# Fitting a nanobody to a GIY-YIG domain

How does a protein take hold of a surface made of strands, loops and parts of helices? Exposed backbone needs hydrogen-bond partners to replace water, hydrophobic side chains need cover, and nearby charges must be accommodated. That was the problem posed by our target, a bacterial GIY-YIG domain-containing protein.

The target sequence: MNAESEEATLWLLYLVRTAEGSLYTGVTTDVQRRFAEHENKDKKNKGAKALRGKGPLQLVFKIVVGNRSAALKLEYRVKQLSRAQKEQLIGLSTDLEEFEKWLQGK

The starting nanobody: EVQLVESGGGVVQPGGSLRLSCAASGFTLSSYAMYWYRQAAGIERELIATINSRGDTYYVDSVKGRFTISRDNSENTMYLQMNSLRAEDTGLYYCARTVGMNLFNEYWGQGTLVTVSS

Here is the predicted structure of the unmutated complex.
Amino acid sequence: MNAESEEATLWLLYLVRTAEGSLYTGVTTDVQRRFAEHENKDKKNKGAKALRGKGPLQLVFKIVVGNRSAALKLEYRVKQLSRAQKEQLIGLSTDLEEFEKWLQGK
Amino acid sequence: EVQLVESGGGVVQPGGSLRLSCAASGFTLSSYAMYWYRQAAGIERELIATINSRGDTYYVDSVKGRFTISRDNSENTMYLQMNSLRAEDTGLYYCARTVGMNLFNEYWGQGTLVTVSS
């Protein structure tokens, strides 16, 4: 075991759009794996219950946040947004610092 | 024009090391979050590491402790030091910069191939 192997784990925030157009907010260390779980094609029901039967699903937004604590805080803030505000978020072309300022003004 | 050029790929035995380079032009590398991705045959590109503008680094679990991202701002170049390489690390390695923060809008290099085989 190398002591330096305790480097920070990468956490992301993402949005999934359902067939009906609703938006689901999540955080994960592996977006590809988590999205596949949400699609539930293997029927193992590992994805979010709220997304079950809501396919086809589309991954429409992903950003790198940082560590787990930062990801969870950002997830809480994004989940408070209305659908219209989440649609605005998907269209933003800003860096993370400006994004956090945008969230503060909501 | 934003351009990214990866280099340093090659063939190496398991347990070996390589250092990849990502030369940037058309922007100041240290002003943006930068990313390393890899793509094995038949698989979607996988984000593996990032360095933000402040220099904080983050890694996926499969590479933590083995890979180190760094940059040299005087050469406008990012690096990926890969140690303790395994067969599962074989793939095409890309550096990327996003247009904004959304990872669906990225500038990419051409990739550099890393092959880990005995």

Every structure and outcome here came from a model's prediction, not from an experiment. Numbering runs sequentially along each chain rather than following an antibody scheme. I will always mark target residues as such, so the rest belong to the nanobody. Each mutant was compared with the working design, the best one up to that point.

## 1. T57W+L103K

Let us begin with T57W+L103K. In CDR2, T57 grazed target A8. In CDR3, L103 made a backbone hydrogen bond with target K62 and lay against target K62 and I63. Predicted binding was sharply reduced. No reliable pose emerged, perhaps because lysine brought charge to a spot suited to hydrocarbon.

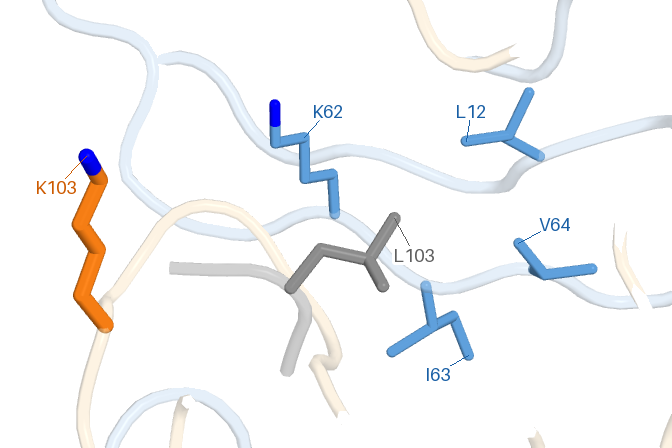
L103K overlaid on the earlier pose near target K62, I63 and V64, with the old side chain gray, the new one orange and target residues blue. These views use one predicted model apiece and draw its polar contacts as dashes; the text counts only contacts that most of the models share.

## 2. T57F+Y59M+G100Q+M101T

Here T57 changed along with Y59, whose backbone paired with target A8 and L10; G100, which brushed target S93 and T94; and M101, nestled among target F61, I63, T94, D95 and F99. The combination was predicted to be highly deleterious. The model could not place it convincingly. Shortening methionine may have cost hydrophobic contact, though the swaps could not be separated.

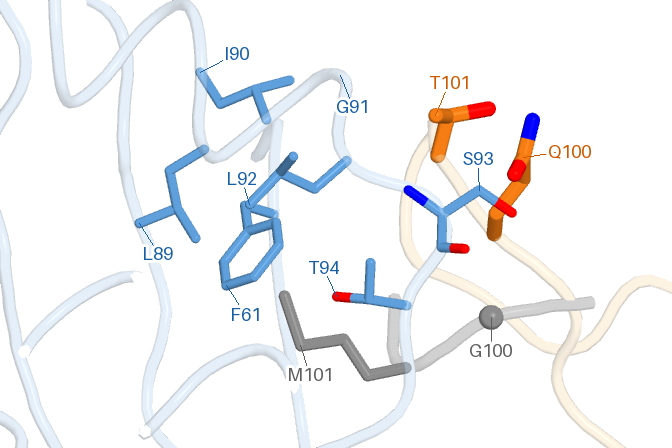
M101T+G100Q overlaid on the earlier pose, near target F61, S93 and T94.

## 3. Y58F+Y59D

Y58 rested on target A8, T9, L10 and G66, next to the backbone pairing of Y59. Replacing both was predicted to impair binding severely. No dependable complex remained. Aspartate generally favors strands poorly, so it may have unsettled that pairing.

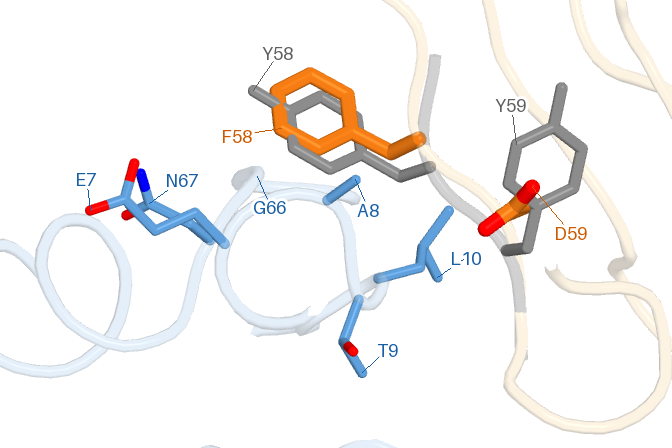
Y58F+Y59D beside target A8, T9, L10 and G66.

## 4. N102D+L103I

Back in CDR3, N102 touched target F61, and L103 ran along target K62 and I63. By the model, this mutant was far less likely to bind. Its position was unresolved. A carboxylate beside an aromatic ring could have been costly, as could isoleucine's branching near the backbone.

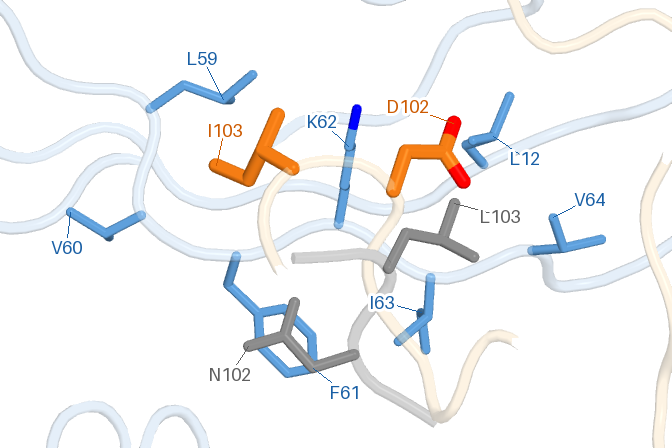
N102D+L103I overlaid on the earlier pose, along target F61, K62 and I63.

## 5. G100L+F104M

G100 lay at the edge of target S93 and T94, while F104 covered target L59 through K62. With these swaps, the modelled interface deteriorated drastically, leaving no trustworthy pose. Leucine may have crowded the loop, and methionine lacked phenylalanine's broad, flat face.

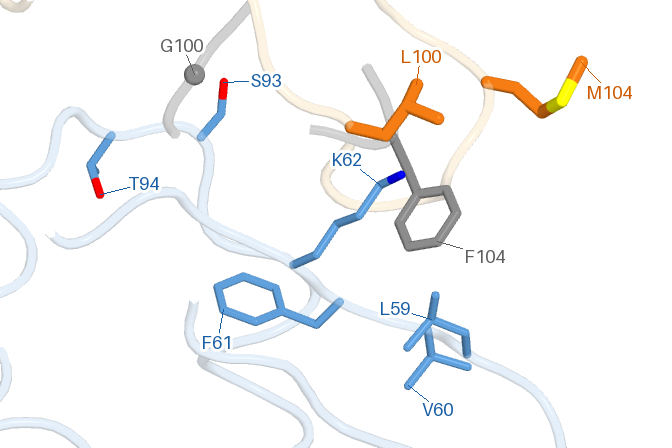
G100L+F104M overlaid on the earlier pose, with target L59 through K62, S93 and T94.

## 6. T57V+N102D

These swaps altered the faint contact of T57 with target A8 and the contact of N102 with target F61. Predicted binding was greatly reduced, and no clear arrangement emerged. Since valine nearly matches threonine in shape, the new charge seemed the likelier cause.

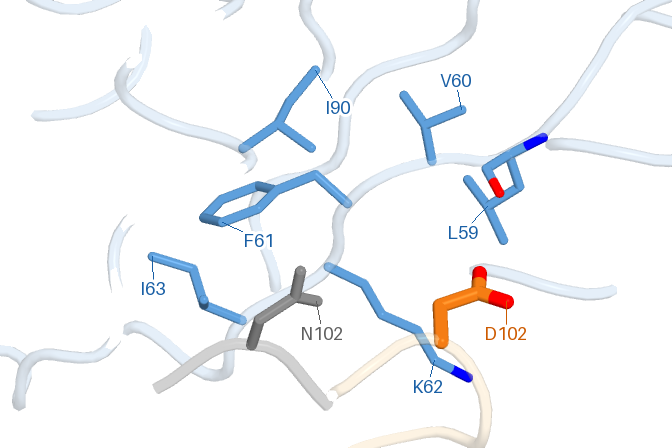
N102D overlaid on the earlier pose, near target V60, F61 and K62.

## 7. Y59I+G100H

Y59 held target A8 and L10 through its backbone, and G100 skimmed target S93 and T94. The pair of swaps was predicted to be strongly deleterious. There was no credible pose to inspect, but glycine may have allowed a loop shape that histidine could not adopt.

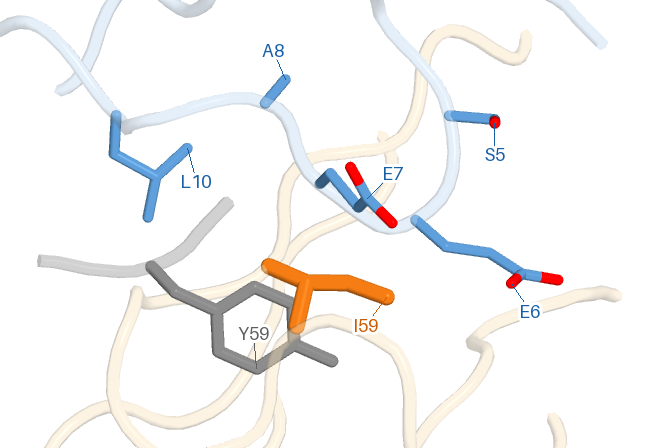
Y59I beside target E7, A8 and L10.

## 8. G100H+N102D

Now both swaps fell in CDR3, where G100 bordered target S93 and T94 and N102 met target F61. The model rated this mutant much less likely to bind and found no secure placement. Bulk at 100, charge at 102, or both could have been responsible. The starting nanobody remained the working design.

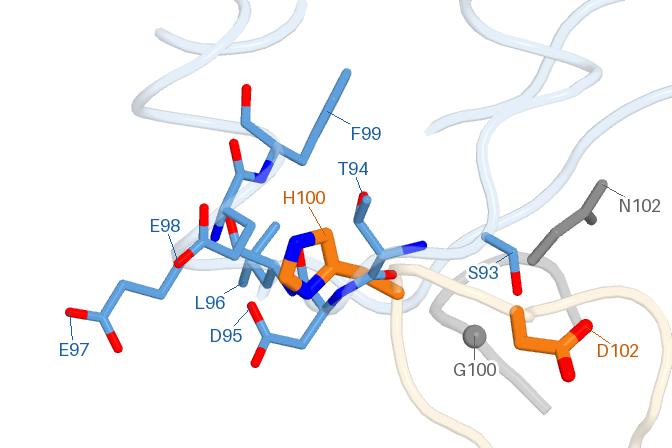
G100H+N102D overlaid on the earlier pose, beside target S93 through F99.

## 9. Y35H+D56N+T57K+Y59F

Y35 in CDR1 leaned on target V64, D56 had no lasting partner, T57 grazed target A8, and Y59 paired with target A8 and L10. Predicted binding was improved, and this became the working design.

The new residues kept essentially the same contacts. Elsewhere, M101 reached target L96 and L103 reached target V64, while nanobody K64 stopped resting on target T9. Removing an acid and adding a lysine plausibly suited the nearby target E6 and E7, but no single swap could be credited.

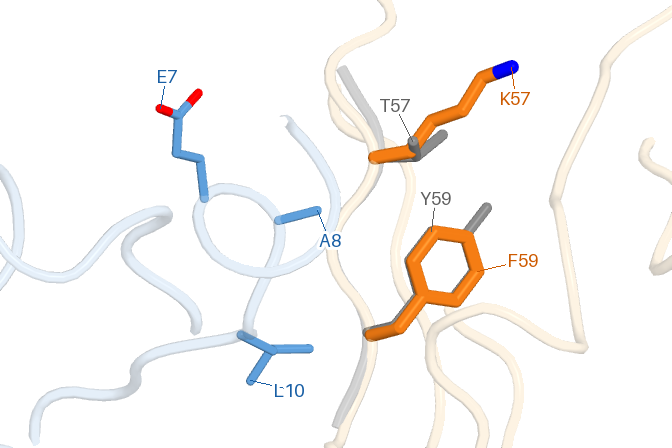
Y59F+T57K with target E7, A8 and L10.

## 10. Y32H+M101L

Y32 in CDR1 made no consistent contact. M101 sat among target I63, D95, L96 and F99, its backbone bonded to target T94. These swaps were predicted to be beneficial, and both were carried forward.

L101 retained that bond and the contacts with target D95, L96 and F99, while K57 gained a backbone hydrogen bond with target A8. Leucine, being less flexible than methionine, may have settled in at lower cost, although H32 could also have contributed.

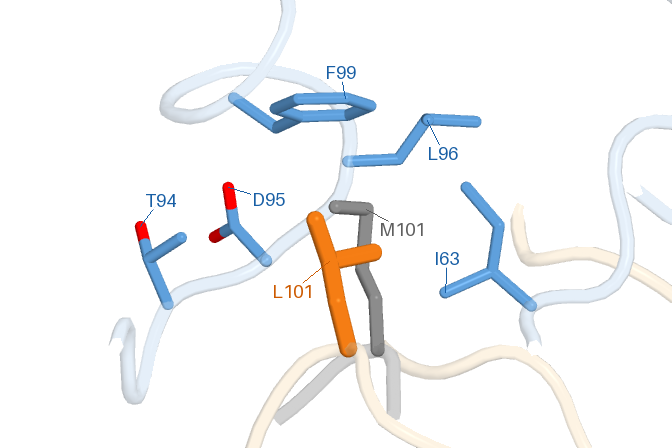
M101L among target I63, T94, D95, L96 and F99.

## 11. R54K+E106L

Neither R54 in CDR2 nor E106 in CDR3 engaged the target steadily. Changing them was predicted to improve binding, so both swaps joined the working design. The new residues found no steady partners either, and F59 lost a contact with target E7. The contacts did not explain this gain.

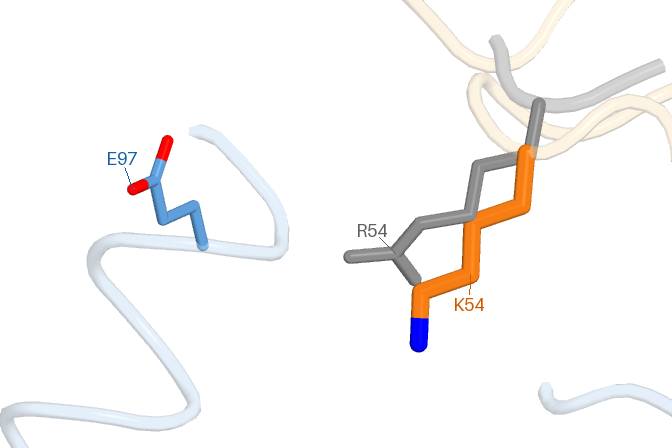
R54K shown with target E97.

## 12. Y58H+F59Y

By now Y58 hydrogen-bonded to target E6 and also lay against target A8, L10, G66 and N67. F59 paired with the backbone of target A8 and L10. With these swaps, predicted binding was reduced.

H58 touched target T9 but gave up target E6 and N67. Y59 kept the pairing, while framework D61 lost its hydrogen bond to target T9. The smaller histidine probably could not match tyrosine's reach.

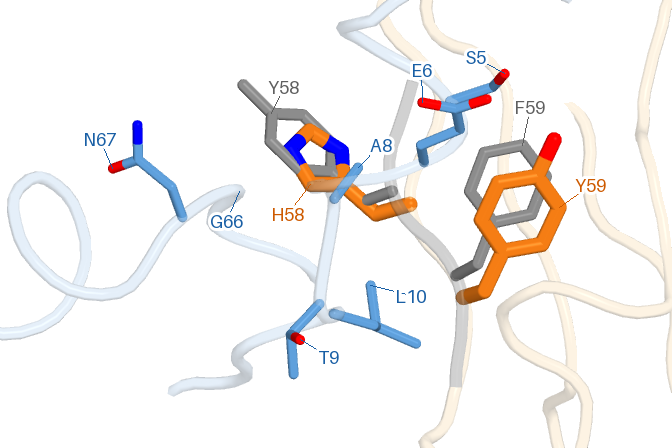
Y58H+F59Y near target E6, A8, T9, L10 and N67.

## 13. H35Y+K57T+F59Y+L101F

H35 touched target V64, and F59 paired with target A8 and L10. K57 had backbone bonds to target E6 and A8 and a salt bridge to target E7. L101 contacted target I63, D95, L96 and F99. The modelled interface deteriorated markedly.

Y35 and Y59 preserved their contacts, but T57 merely brushed target A8. F101 spread toward target F61, L89 and L92 and lost the backbone bond to target T94. Loosening both loops at once likely accounted for the size of the drop.

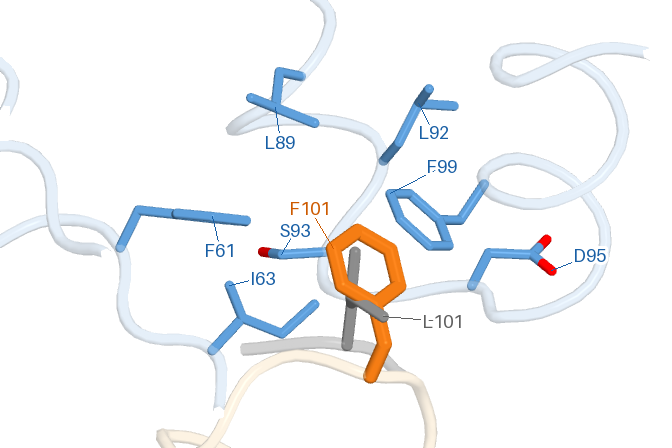
L101F among target F61, I63, L89, L92 and F99.

## 14. L101T+L103H

Here two leucines became polar: L101, beside target I63, L96 and F99, and L103, along target K62 through V64. This was predicted to impair binding.

Notice that hydrogen bonds were gained: T101 bonded to the backbone of target L89 and L92, and H103 to that of target V64. But T101 left target I63, D95 and L96. The new bonds probably did not repay the lost packing and the cost of stripping water from polar groups.

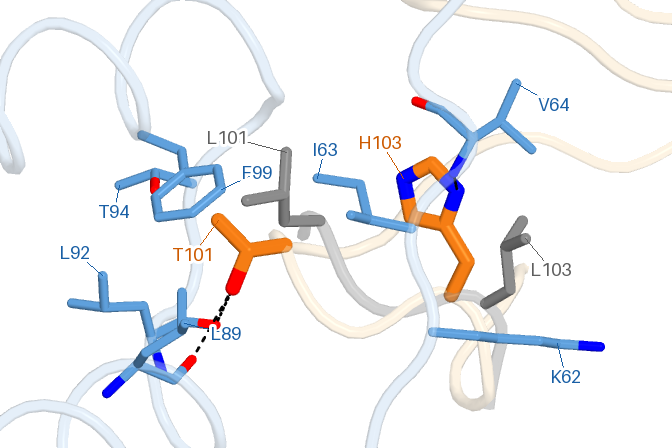
L101T+L103H with target K62, V64, L89, L92 and T94.

## 15. L101Y+N102Y

L101 occupied the patch around target L96 and F99, while N102 touched target F61 and hydrogen-bonded to the backbone of target K62. With two tyrosines, the nanobody was far less likely to bind, by the model. No reliable pose survived, possibly because the adjacent rings were too bulky.

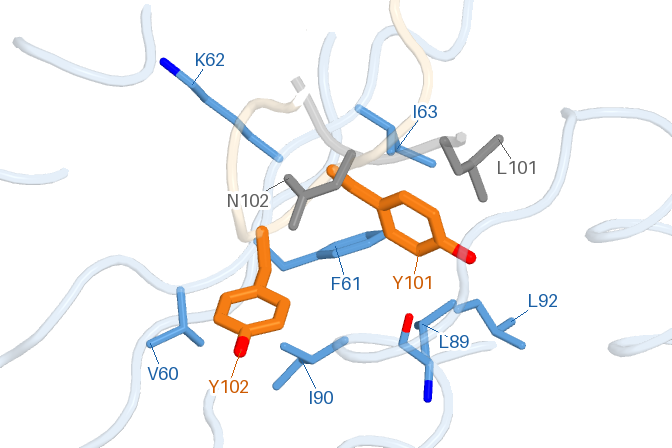
L101Y+N102Y overlaid on the earlier pose, near target F61, K62, I63 and L92.

## 16. F59Y+L101I

This mutant added a hydroxyl to F59, the backbone partner of target A8 and L10, and moved the branch of L101, beside target I63, L96 and F99. The swaps were predicted to be deleterious.

Both positions kept their backbone bonds, and Y59 and I101 even added packing against target A8 and F61, respectively. However, nanobody D61 lost its bond to target T9. That loss or a subtler mismatch in shape may have mattered.

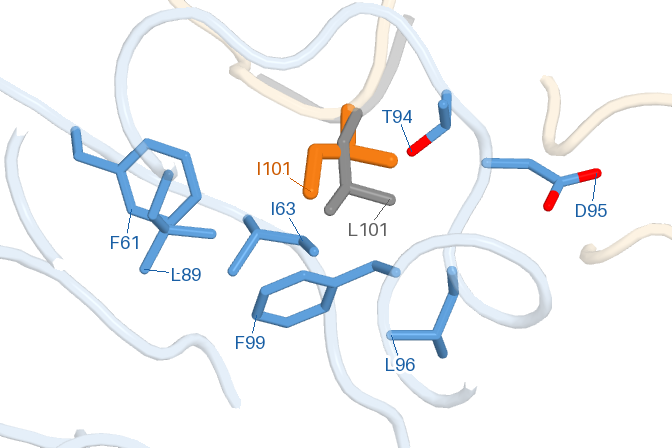
L101I among target F61, I63, L96 and F99.

## 17. H35Y+N56R+F59Y+L101F

N56 lay against target E6 and bonded to its backbone. H35 met target V64, F59 paired with target A8 and L10, and L101 filled its hydrophobic patch. Predicted binding was steeply reduced.

Y35 and Y59 held their contacts, but R56 had no stable partner and Y58 lost target N67. F101 kept the bond to target T94 yet packed only against target L92. As in mutant 13, the ring seemed unable to sit as leucine had.

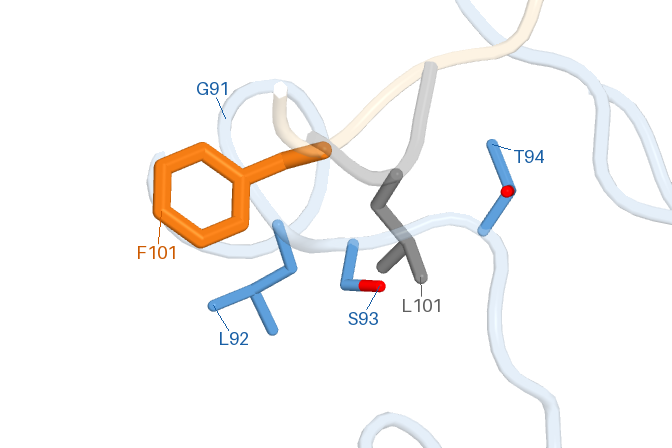
L101F near target G91 through T94, with the old nanobody overlaid on the new pose.

## What this target asked of a binder

The best design was mutant 11, carrying Y32H+Y35H+R54K+D56N+T57K+Y59F+M101L+E106L. Its predicted binding was greatly improved over the start, though the model was only moderately confident of the interface.

The final sequence: EVQLVESGGGVVQPGGSLRLSCAASGFTLSSHAMHWYRQAAGIERELIATINSKGNKYFVDSVKGRFTISRDNSENTMYLQMNSLRAEDTGLYYCARTVGLNLFNLYWGQGTLVTVSS

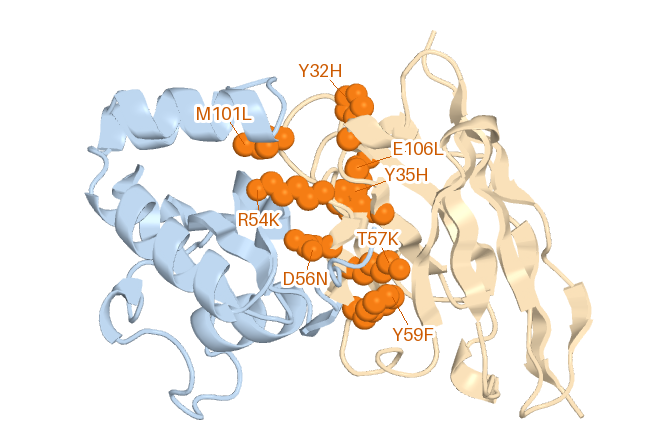
The final complex, with the target pale blue, the nanobody pale orange and side chains changed from the start as orange spheres.

So what should you take away? The predictions favored two stretches of backbone pairing, each supported by side chains. Since swaps always came in groups, the preferences at single positions remained inferences.

In CDR2, K57 and F59 paired with target E6, A8 and L10. The favored arrangement put neutral asparagine at 56, lysine at 57 facing target E7, a long hydrogen-bonding tyrosine at 58 and phenylalanine at 59. Around them, H35 and T50 covered target V64, L47 met target L10, and nanobody D61 and K64 bonded to target T9.

In CDR3, L101 and L103 paired with target T94 and K62. Here the predictions favored glycine at 100, leucine at 101 against target I63, L96 and F99, a small neutral amide at 102, leucine at 103 and an aromatic face at 104.

They disfavored combinations that added a side chain at 100, put rings or beta-branching at 101, brought an acid or a ring to 102, made 103 polar, or removed the ring at 59. Above all, the predictions favored keeping both backbone pairings with well-fitted hydrophobic side chains over simply adding contacts.